Minibinder design against a Fur family transcriptional regulator

A tyrosine on a helix of the target, approached by both helices of the binder, is the landmark of this site. The target is a Fur family transcriptional regulator from Cohaesibacter celericrescens, and the binder is a 66-residue minibinder. All structures and binding effects here are computed rather than measured, and they may be mistaken.

Target sequence: MNMVGSNDHEGCKRLALATAEAFCLENKLHLTKTRRRVLELLLEQHKALGAYAILKKLTEEGLGSQPVTAYRALNFLLKHGFAHKVEKLNAFVACIHPQEAHTPAFMICSNCSSVAEVQIPSPQGVLHKANQSTGFRIERTIVEAVGVCPSCVEEEIA

Starting binder: SKELEKLVEKGKNKTFFLFLKVYSKVMDKVEGESDKIRAEVEKEFDKIAIAILKIFSKLMEIAKSQ

The predicted pose of the binder on its target:
Amino acid sequence: MNMVGSNDHEGCKRLALATAEAFCLENKLHLTKTRRRVLELLLEQHKALGAYAILKKLTEEGLGSQPVTAYRALNFLLKHGFAHKVEKLNAFVACIHPQEAHTPAFMICSNCSSVAEVQIPSPQGVLHKANQSTGFRIERTIVEAVGVCPSCVEEEIA
Amino acid sequence: SKELEKLVEKGKNKTFFLFLKVYSKVMDKVEGESDKIRAEVEKEFDKIAIAILKIFSKLMEIAKSQ
């Protein structure tokens, strides 16, 4: 999922996994073999993964064949901020800033379905300003943008 | 048909995505219940998820036959 041109993708993956392990130890939670493996799968992909794709991979690796294996692990990762839902794609990505308070924001390529998580300053401030006279109580904000990623833009120009 | 196969696959992804949303809300609501009650609730979700998978497997067979 990391779309920056870093040579240290394996280092970022190790750091994300270590962060999850430390968080679980500190909070007396269990990062089971299956939960860890689902997080690894999400960290390896440049695209969001659906629940069925995750289950298929777990089954191939002998970690379970029942749907419960995937959705239980996903629920754990979502609850504790190690993964995010990408509503437009009905799929999931690993969080690049685990354990940080933030509004998840995603750039989704309409051509190749790649997903990048970005940080945007004060997204709730924009919605708050627009919402000043409505009386609506905002409980959750999700930002998803659909467009064309840099790689696909280059292919169109070339 | 490839078009019908793509529609079945999209439907499967959306169905399990919605299933997880319901699962998460119910498991949050029963968090304070006994381990026995929580395990029984999860067992019922397992039955539903398995039924959904069987339905989509059958739909995919139909889609491939067209």

That tyrosine is the target's Tyr71, which shares its helix with Pro67, Val68, Arg72, Leu74, Asn75 and Lys79. To one side lie Ala51 and Tyr52, and nearby is a largely strand-built patch running from Lys85 to Phe92. The binder's first helix spans these features, while its second runs along the target's Pro67, Val68 and Arg72. Each variant carries a single mutation in the binder and is compared with the template, meaning the best design up to that point.

1. Lys21Gly removes a first-helix side chain that forms a salt bridge with the target's Glu87. Swapping in glycine is predicted to leave a much stronger binder, and the variant becomes the template. Gly21 only grazes the target's Lys85, so new contacts do not explain the gain. Possibly the lysine costs more through crowding, or repulsion from Lys85, than its salt bridge returns.

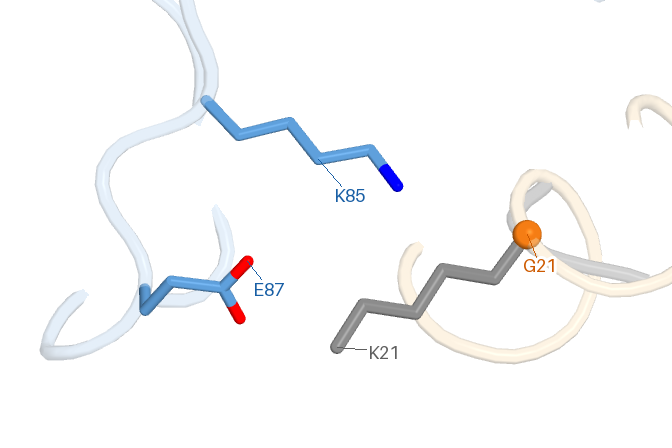
Lys21Gly beside the target's Lys85 and Glu87, with the old side chain in gray, the new residue in orange and target residues in blue. Throughout, dashed lines are the polar contacts of just the one model drawn; the text follows the consensus of the predictions, so the two can differ.

2. Glu42Ile replaces a second-helix acid that pairs with the target's Arg72. Given this mutation, the variant is expected to fall far short of the template in binding, and Glu42 stays. The isoleucine just brushes the target's Val68, and the binder's Leu20 loses touch with the target's Asn75. A short hydrocarbon cannot answer the arginine's charge, which probably accounts for much of the loss.

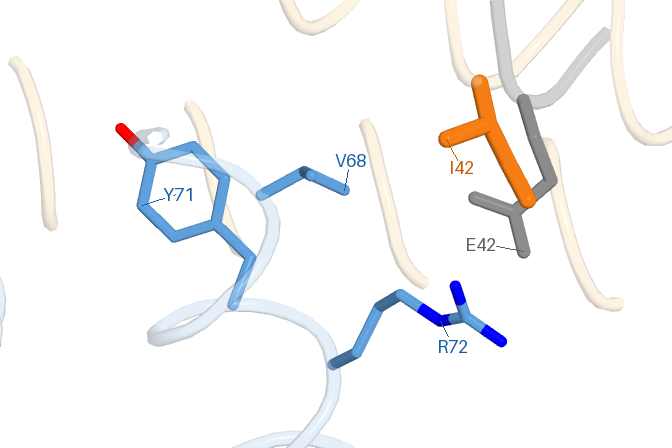
Glu42Ile with the target's Val68, Tyr71 and Arg72.

3. Ile50Leu alters a second-helix residue resting against the target's Pro67. Carrying leucine, the binder is predicted to bind like the template, which is kept. Leu50 meets the same proline, and the binder's Phe16 picks up the target's Tyr52. The proline ring seems content with either shape of aliphatic partner.

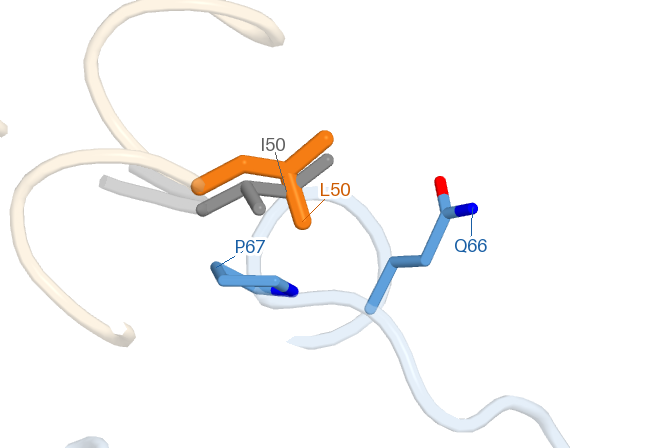
Ile50Leu with the target's Gln66 and Pro67.

4. Phe19Trp enlarges a first-helix ring that lies against the target's Tyr71. The swap is predicted to leave a much weaker binder, so Phe19 is retained. Trp19 reaches the target's Val68 as well as Tyr71, but the binder's Tyr23 comes off Tyr71 and the backbone of its Asp46 loses a hydrogen bond to that tyrosine. The binder's Leu20 also parts from the target's Asn75. The indole probably makes room for itself by displacing its neighbors.

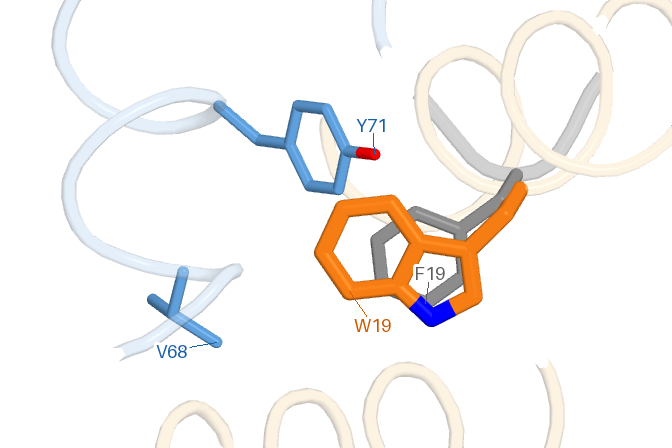
Phe19Trp with the target's Val68 and Tyr71.

5. Glu9Pro changes a first-helix residue in only glancing contact with the target's Tyr52. With proline here, the variant is expected to fall well below the template in binding, and it is dropped. Its placement on the target is too uncertain for contacts to be read. Proline lacks the amide hydrogen a helix needs, so it may distort the stretch leading into the interface.

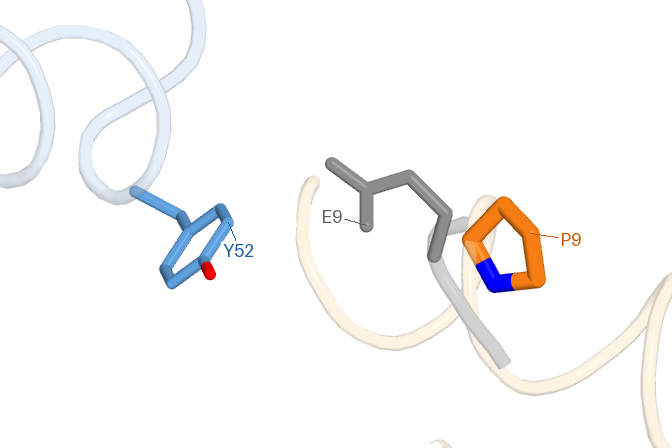
Glu9Pro near the target's Tyr52, with the variant laid onto the earlier design's pose.

6. Glu31Ile falls in the loop between the binder's helices, where the glutamate makes only faint contact with the target's Lys79 in this template. Carrying isoleucine, the binder is predicted to bind worse, and the template stands. Ile31 finds no lasting partner on the target. Farther off, the binder's Phe16 gains contact with the target's Tyr71, while the backbone of the binder's Asp46 loses its hydrogen bond to it. A beta-branched residue may suit the loop poorly, though the contacts leave the cause open.

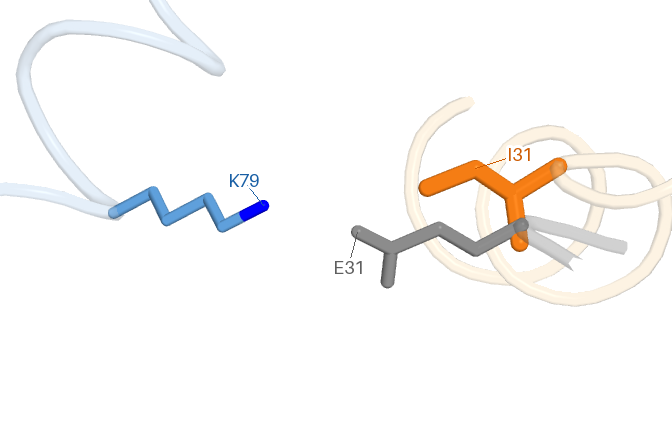
Glu31Ile near the target's Lys79.

7. Lys12Arg exchanges one base for another where the first helix leans on the target's Tyr52. Swapping in arginine is predicted to give a stronger binder, and this variant becomes the template. Arg12 keeps the contact, and its flat, charged guanidinium may suit the aromatic ring better than an amine does. The surroundings shift too: the binder's Asn13 hydrogen-bonds to the backbone of the target's Leu89 and Asn90, and the backbone of the binder's Phe16 bonds to the target's Tyr71. The binder's Asp46 and Ala49 give up interactions with that tyrosine.

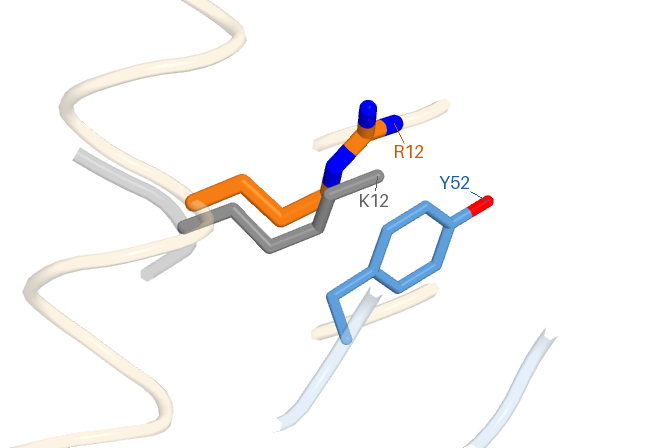
Lys12Arg with the target's Tyr52.

8. Leu20Val shortens a first-helix side chain nestled among the target's Tyr71, Leu74 and Phe92. Given valine, the variant is expected to roughly equal the template in binding, and Leu20 stays. Val20 reaches the same partners, while hydrogen bonding to the target's Tyr71 passes from the binder's Phe16 to its Asp46. This hydrophobic hollow apparently accepts a slightly smaller occupant.

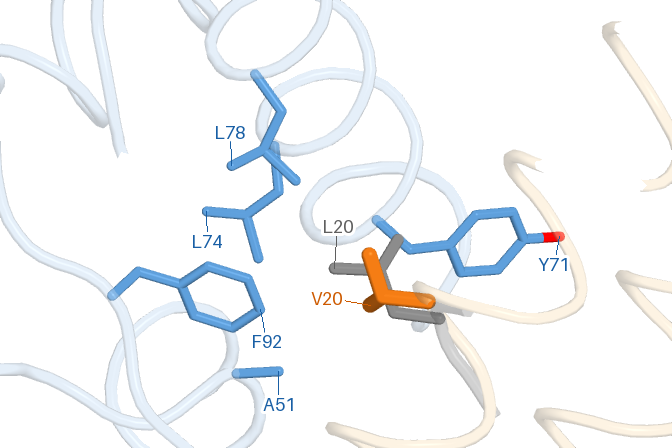
Leu20Val with the target's Ala51, Tyr71, Leu74, Leu78 and Phe92.

9. Leu53Phe puts a ring where the second helix meets the target's Tyr52. Carrying it, the binder is predicted to bind worse than the template, so Leu53 is kept. Phe53 still touches Tyr52, now joined there by the binder's Phe16, and the binder's Asn13 and Phe16 lose their hydrogen bonds to the target. The larger, stiffer side chain may crowd this corner without reaching any new partner.

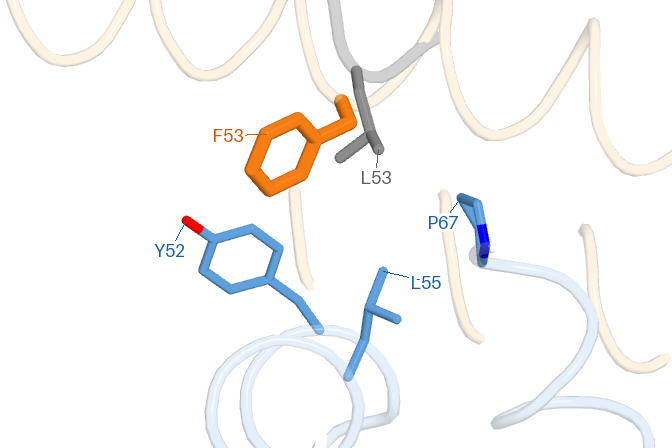
Leu53Phe with the target's Tyr52, Leu55 and Pro67.

10. Glu31Met returns to the loop glutamate, which in the current template forms a salt bridge with the target's Lys79. The swap is predicted to leave an equally good binder, and the template is unchanged. Met31 has no consistent contact with the target, so the salt bridge looks dispensable. The earlier cost of isoleucine may therefore reflect its branched shape more than the missing charge, although the templates differ.

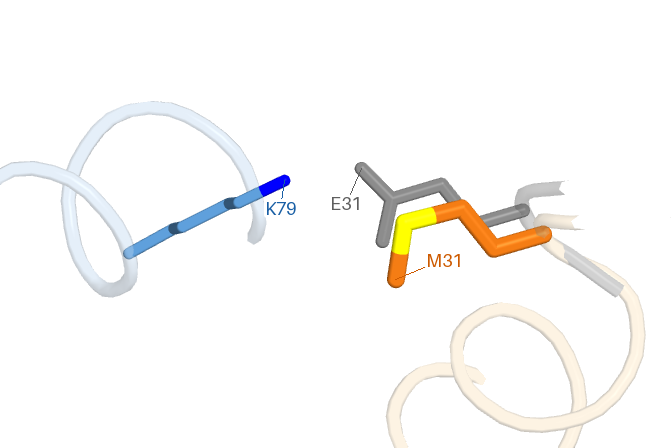
Glu31Met near the target's Lys79.

11. Asn13Thr replaces the first-helix amide that hydrogen-bonds to the backbone of the target's Leu89 and Asn90. The variant is expected to match the template in binding and is not carried forward. Thr13 simply rests against Asn90. Those hydrogen bonds probably add little net energy, perhaps because water can satisfy the same groups, and they seem unlikely to explain the gain from Lys12Arg.

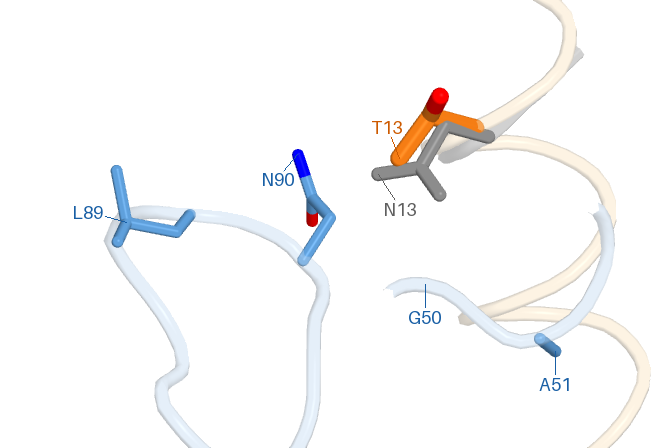
Asn13Thr with the target's Gly50, Ala51, Leu89 and Asn90.

12. Met27Ser trims a first-helix residue that has no persistent contact with the target. Carrying serine, the binder is predicted to bind much like the template, which stays. Ser27 skims the target's Asn75, and the binder's Phe16 adds a contact with the target's Tyr52. The position appears too peripheral for this change in size and polarity to matter.

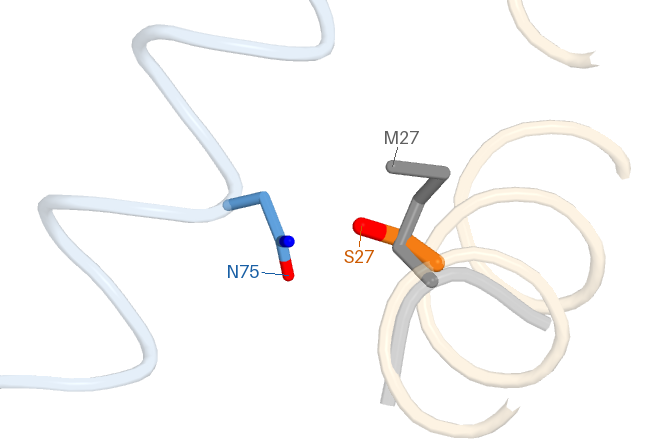
Met27Ser near the target's Asn75.

13. Phe16Ala strips the ring from a first-helix residue that lies against the target's Tyr71 and bonds to it through its backbone. Swapping in alanine is predicted to leave about as good a binder, and the template is retained. Ala16 makes only light contact with the target's Ala51 and Tyr71. The binder's Asn13 loses its hydrogen bonds, while its Leu53 gains the target's Pro67. For all its bulk, the phenyl ring seems to contribute little.

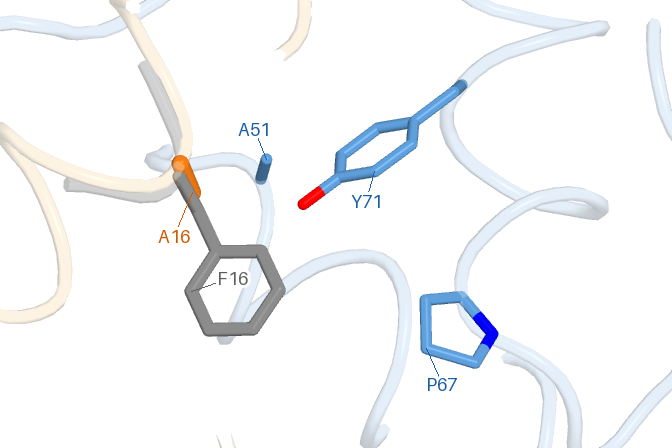
Phe16Ala with the target's Ala51, Pro67 and Tyr71.

14. Phe16Glu puts an acid in place of the same ring beside the target's Tyr71. Given glutamate, the variant is expected to bind about as well as the template and is not adopted. Glu16 lies along the target's Ala51 and Tyr52 and hydrogen-bonds to the Tyr52 backbone. The binder's Ala49 regains the target's Tyr71, while its Asn13 again loses its hydrogen bonds. The new polar contact may just offset the cost of partly burying a charge.

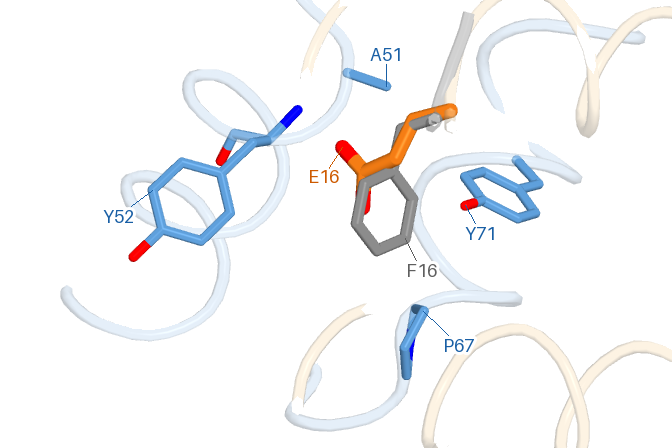
Phe16Glu with the target's Ala51, Tyr52, Pro67 and Tyr71.

15. Arg12Leu removes the charge from the residue leaning on the target's Tyr52. Carrying leucine, the binder is predicted to bind far worse than the template, and Arg12 stays. Leu12 still touches the tyrosine, though the binder's Asn13 and Phe16 lose their hydrogen bonds. Since other variants shed such bonds harmlessly, the likelier cause is the loss of length and positive charge, which lysine and arginine both bring to this ring.

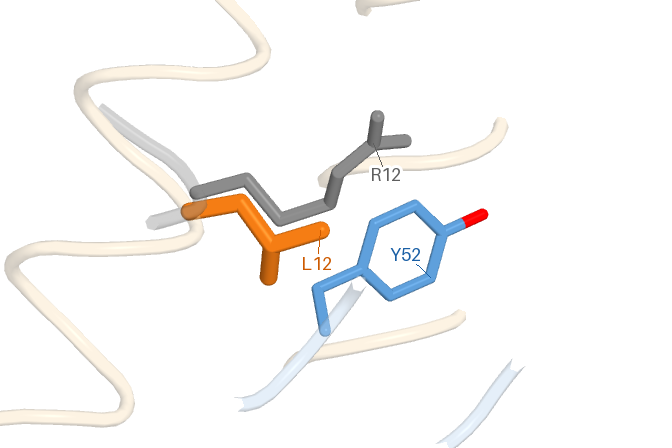
Arg12Leu with the target's Tyr52.

16. Glu42Asp shortens the acid that now lies against the target's Val68 while pairing with its Arg72. The swap is predicted to leave a weaker binder, so Glu42 is kept. Asp42 preserves the salt bridge but no longer reaches Val68, and the hydrogen bonds from the binder's Asn13 and Phe16 disappear. Taken with the steeper loss for isoleucine, this suggests that the position needs both a negative charge and glutamate's reach.

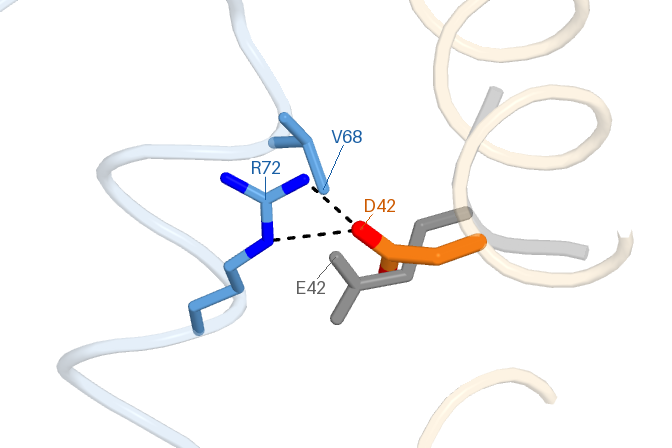
Glu42Asp with the target's Val68 and Arg72.

17. Phe16Met offers a flexible chain in place of the ring that contacts the target's Tyr71. Given methionine, the variant is expected to surpass the template in binding, and it becomes the new template. Met16 keeps both the contact and the backbone hydrogen bond with Tyr71, and adds the target's Ala51. It may fit between them more closely than rigid phenylalanine, while supplying nonpolar surface that alanine lacks and avoiding glutamate's charge.

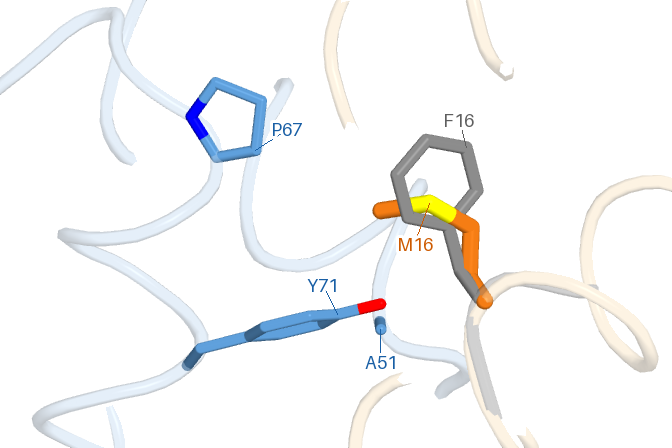
Phe16Met with the target's Ala51, Pro67 and Tyr71.

18. Phe17Glu replaces the first-helix ring that sits among the target's Lys85, Glu87, Asn90, Ala91 and Phe92. Carrying glutamate, the binder is predicted to bind far worse than the template, and Phe17 stays. Glu17 forms a salt bridge with Lys85 and still touches Asn90, but lets go of the rest of the patch. An ion pair is apparently poor compensation for the surface the ring covers.

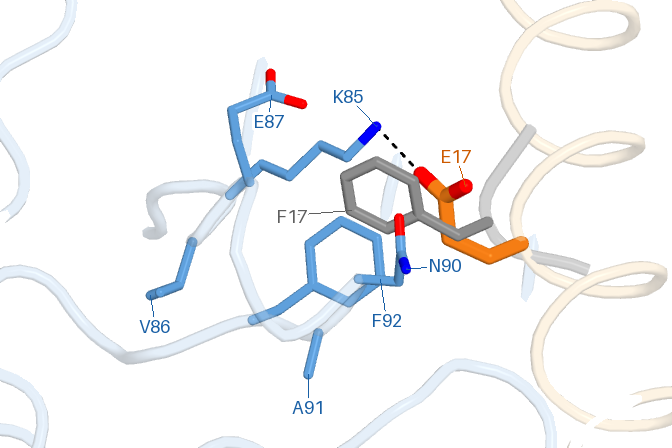
Phe17Glu with the target's Lys85, Val86, Glu87, Asn90, Ala91 and Phe92.

19. Phe17Gln puts a neutral amide in place of that ring on the target's strand patch. Swapping in glutamine is predicted to leave a much weaker binder, and the template is kept. Gln17 touches the target's Lys85, Asn90 and Phe92 but misses Glu87 and Ala91, and the binder's Glu31 loses its salt bridge. Because the neutral and charged replacements both fare so poorly, the missing broad, hydrophobic ring is probably the main cause.

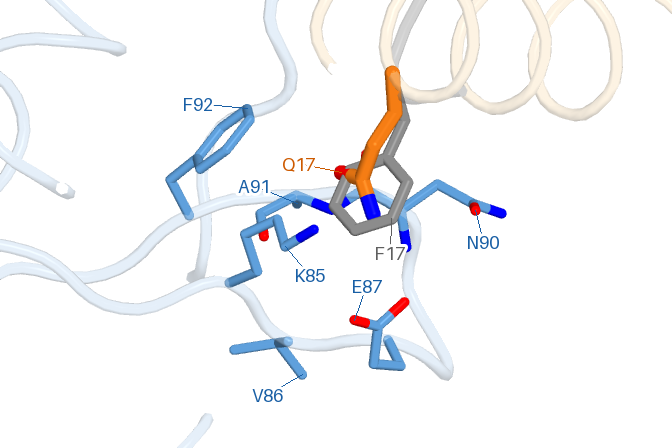
Phe17Gln with the target's Lys85, Val86, Glu87, Asn90, Ala91 and Phe92.

The best design overall is variant 17, which combines Lys21Gly, Lys12Arg and Phe16Met. It is predicted to bind far better than the starting design, and its interface is modelled with confidence.

Final binder: SKELEKLVEKGRNKTMFLFLGVYSKVMDKVEGESDKIRAEVEKEFDKIAIAILKIFSKLMEIAKSQ

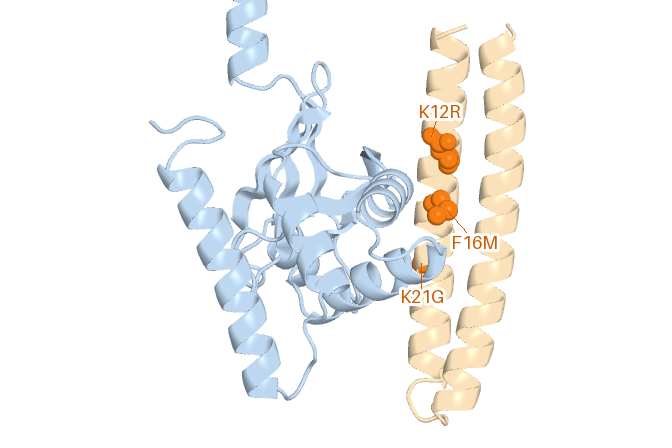
The whole final complex, with the target in pale blue, the binder in pale orange and the side chains that differ from the start as orange spheres.

For this target, the predictions favor a hydrophobic first-helix face flanked by long charged residues. On the binder, that means phenylalanine at position 17 to cover the target's strand patch, and methionine at 16 and phenylalanine at 19 beside the target's Tyr71. Leucine or valine serves at 20, against the target's Leu74 and Phe92. Arginine is preferred at 12 for the target's Tyr52, and glutamate at 42 for its Val68 and Arg72. At 21, glycine is favored over lysine despite the lost salt bridge. The binder's positions 13, 27 and 50 tolerate the changes tried, and 31 accepts methionine.

The predictions argue against polar replacements at the binder's position 17, leucine at 12, and a shorter or uncharged residue at 42. They also disfavor extra bulk at 19 or 53, isoleucine at 31 in the loop and proline at 9 in the first helix. An added salt bridge or hydrogen bond is, by itself, a poor guide to predicted binding here; the size and character of the side chain at each position appear to count for more.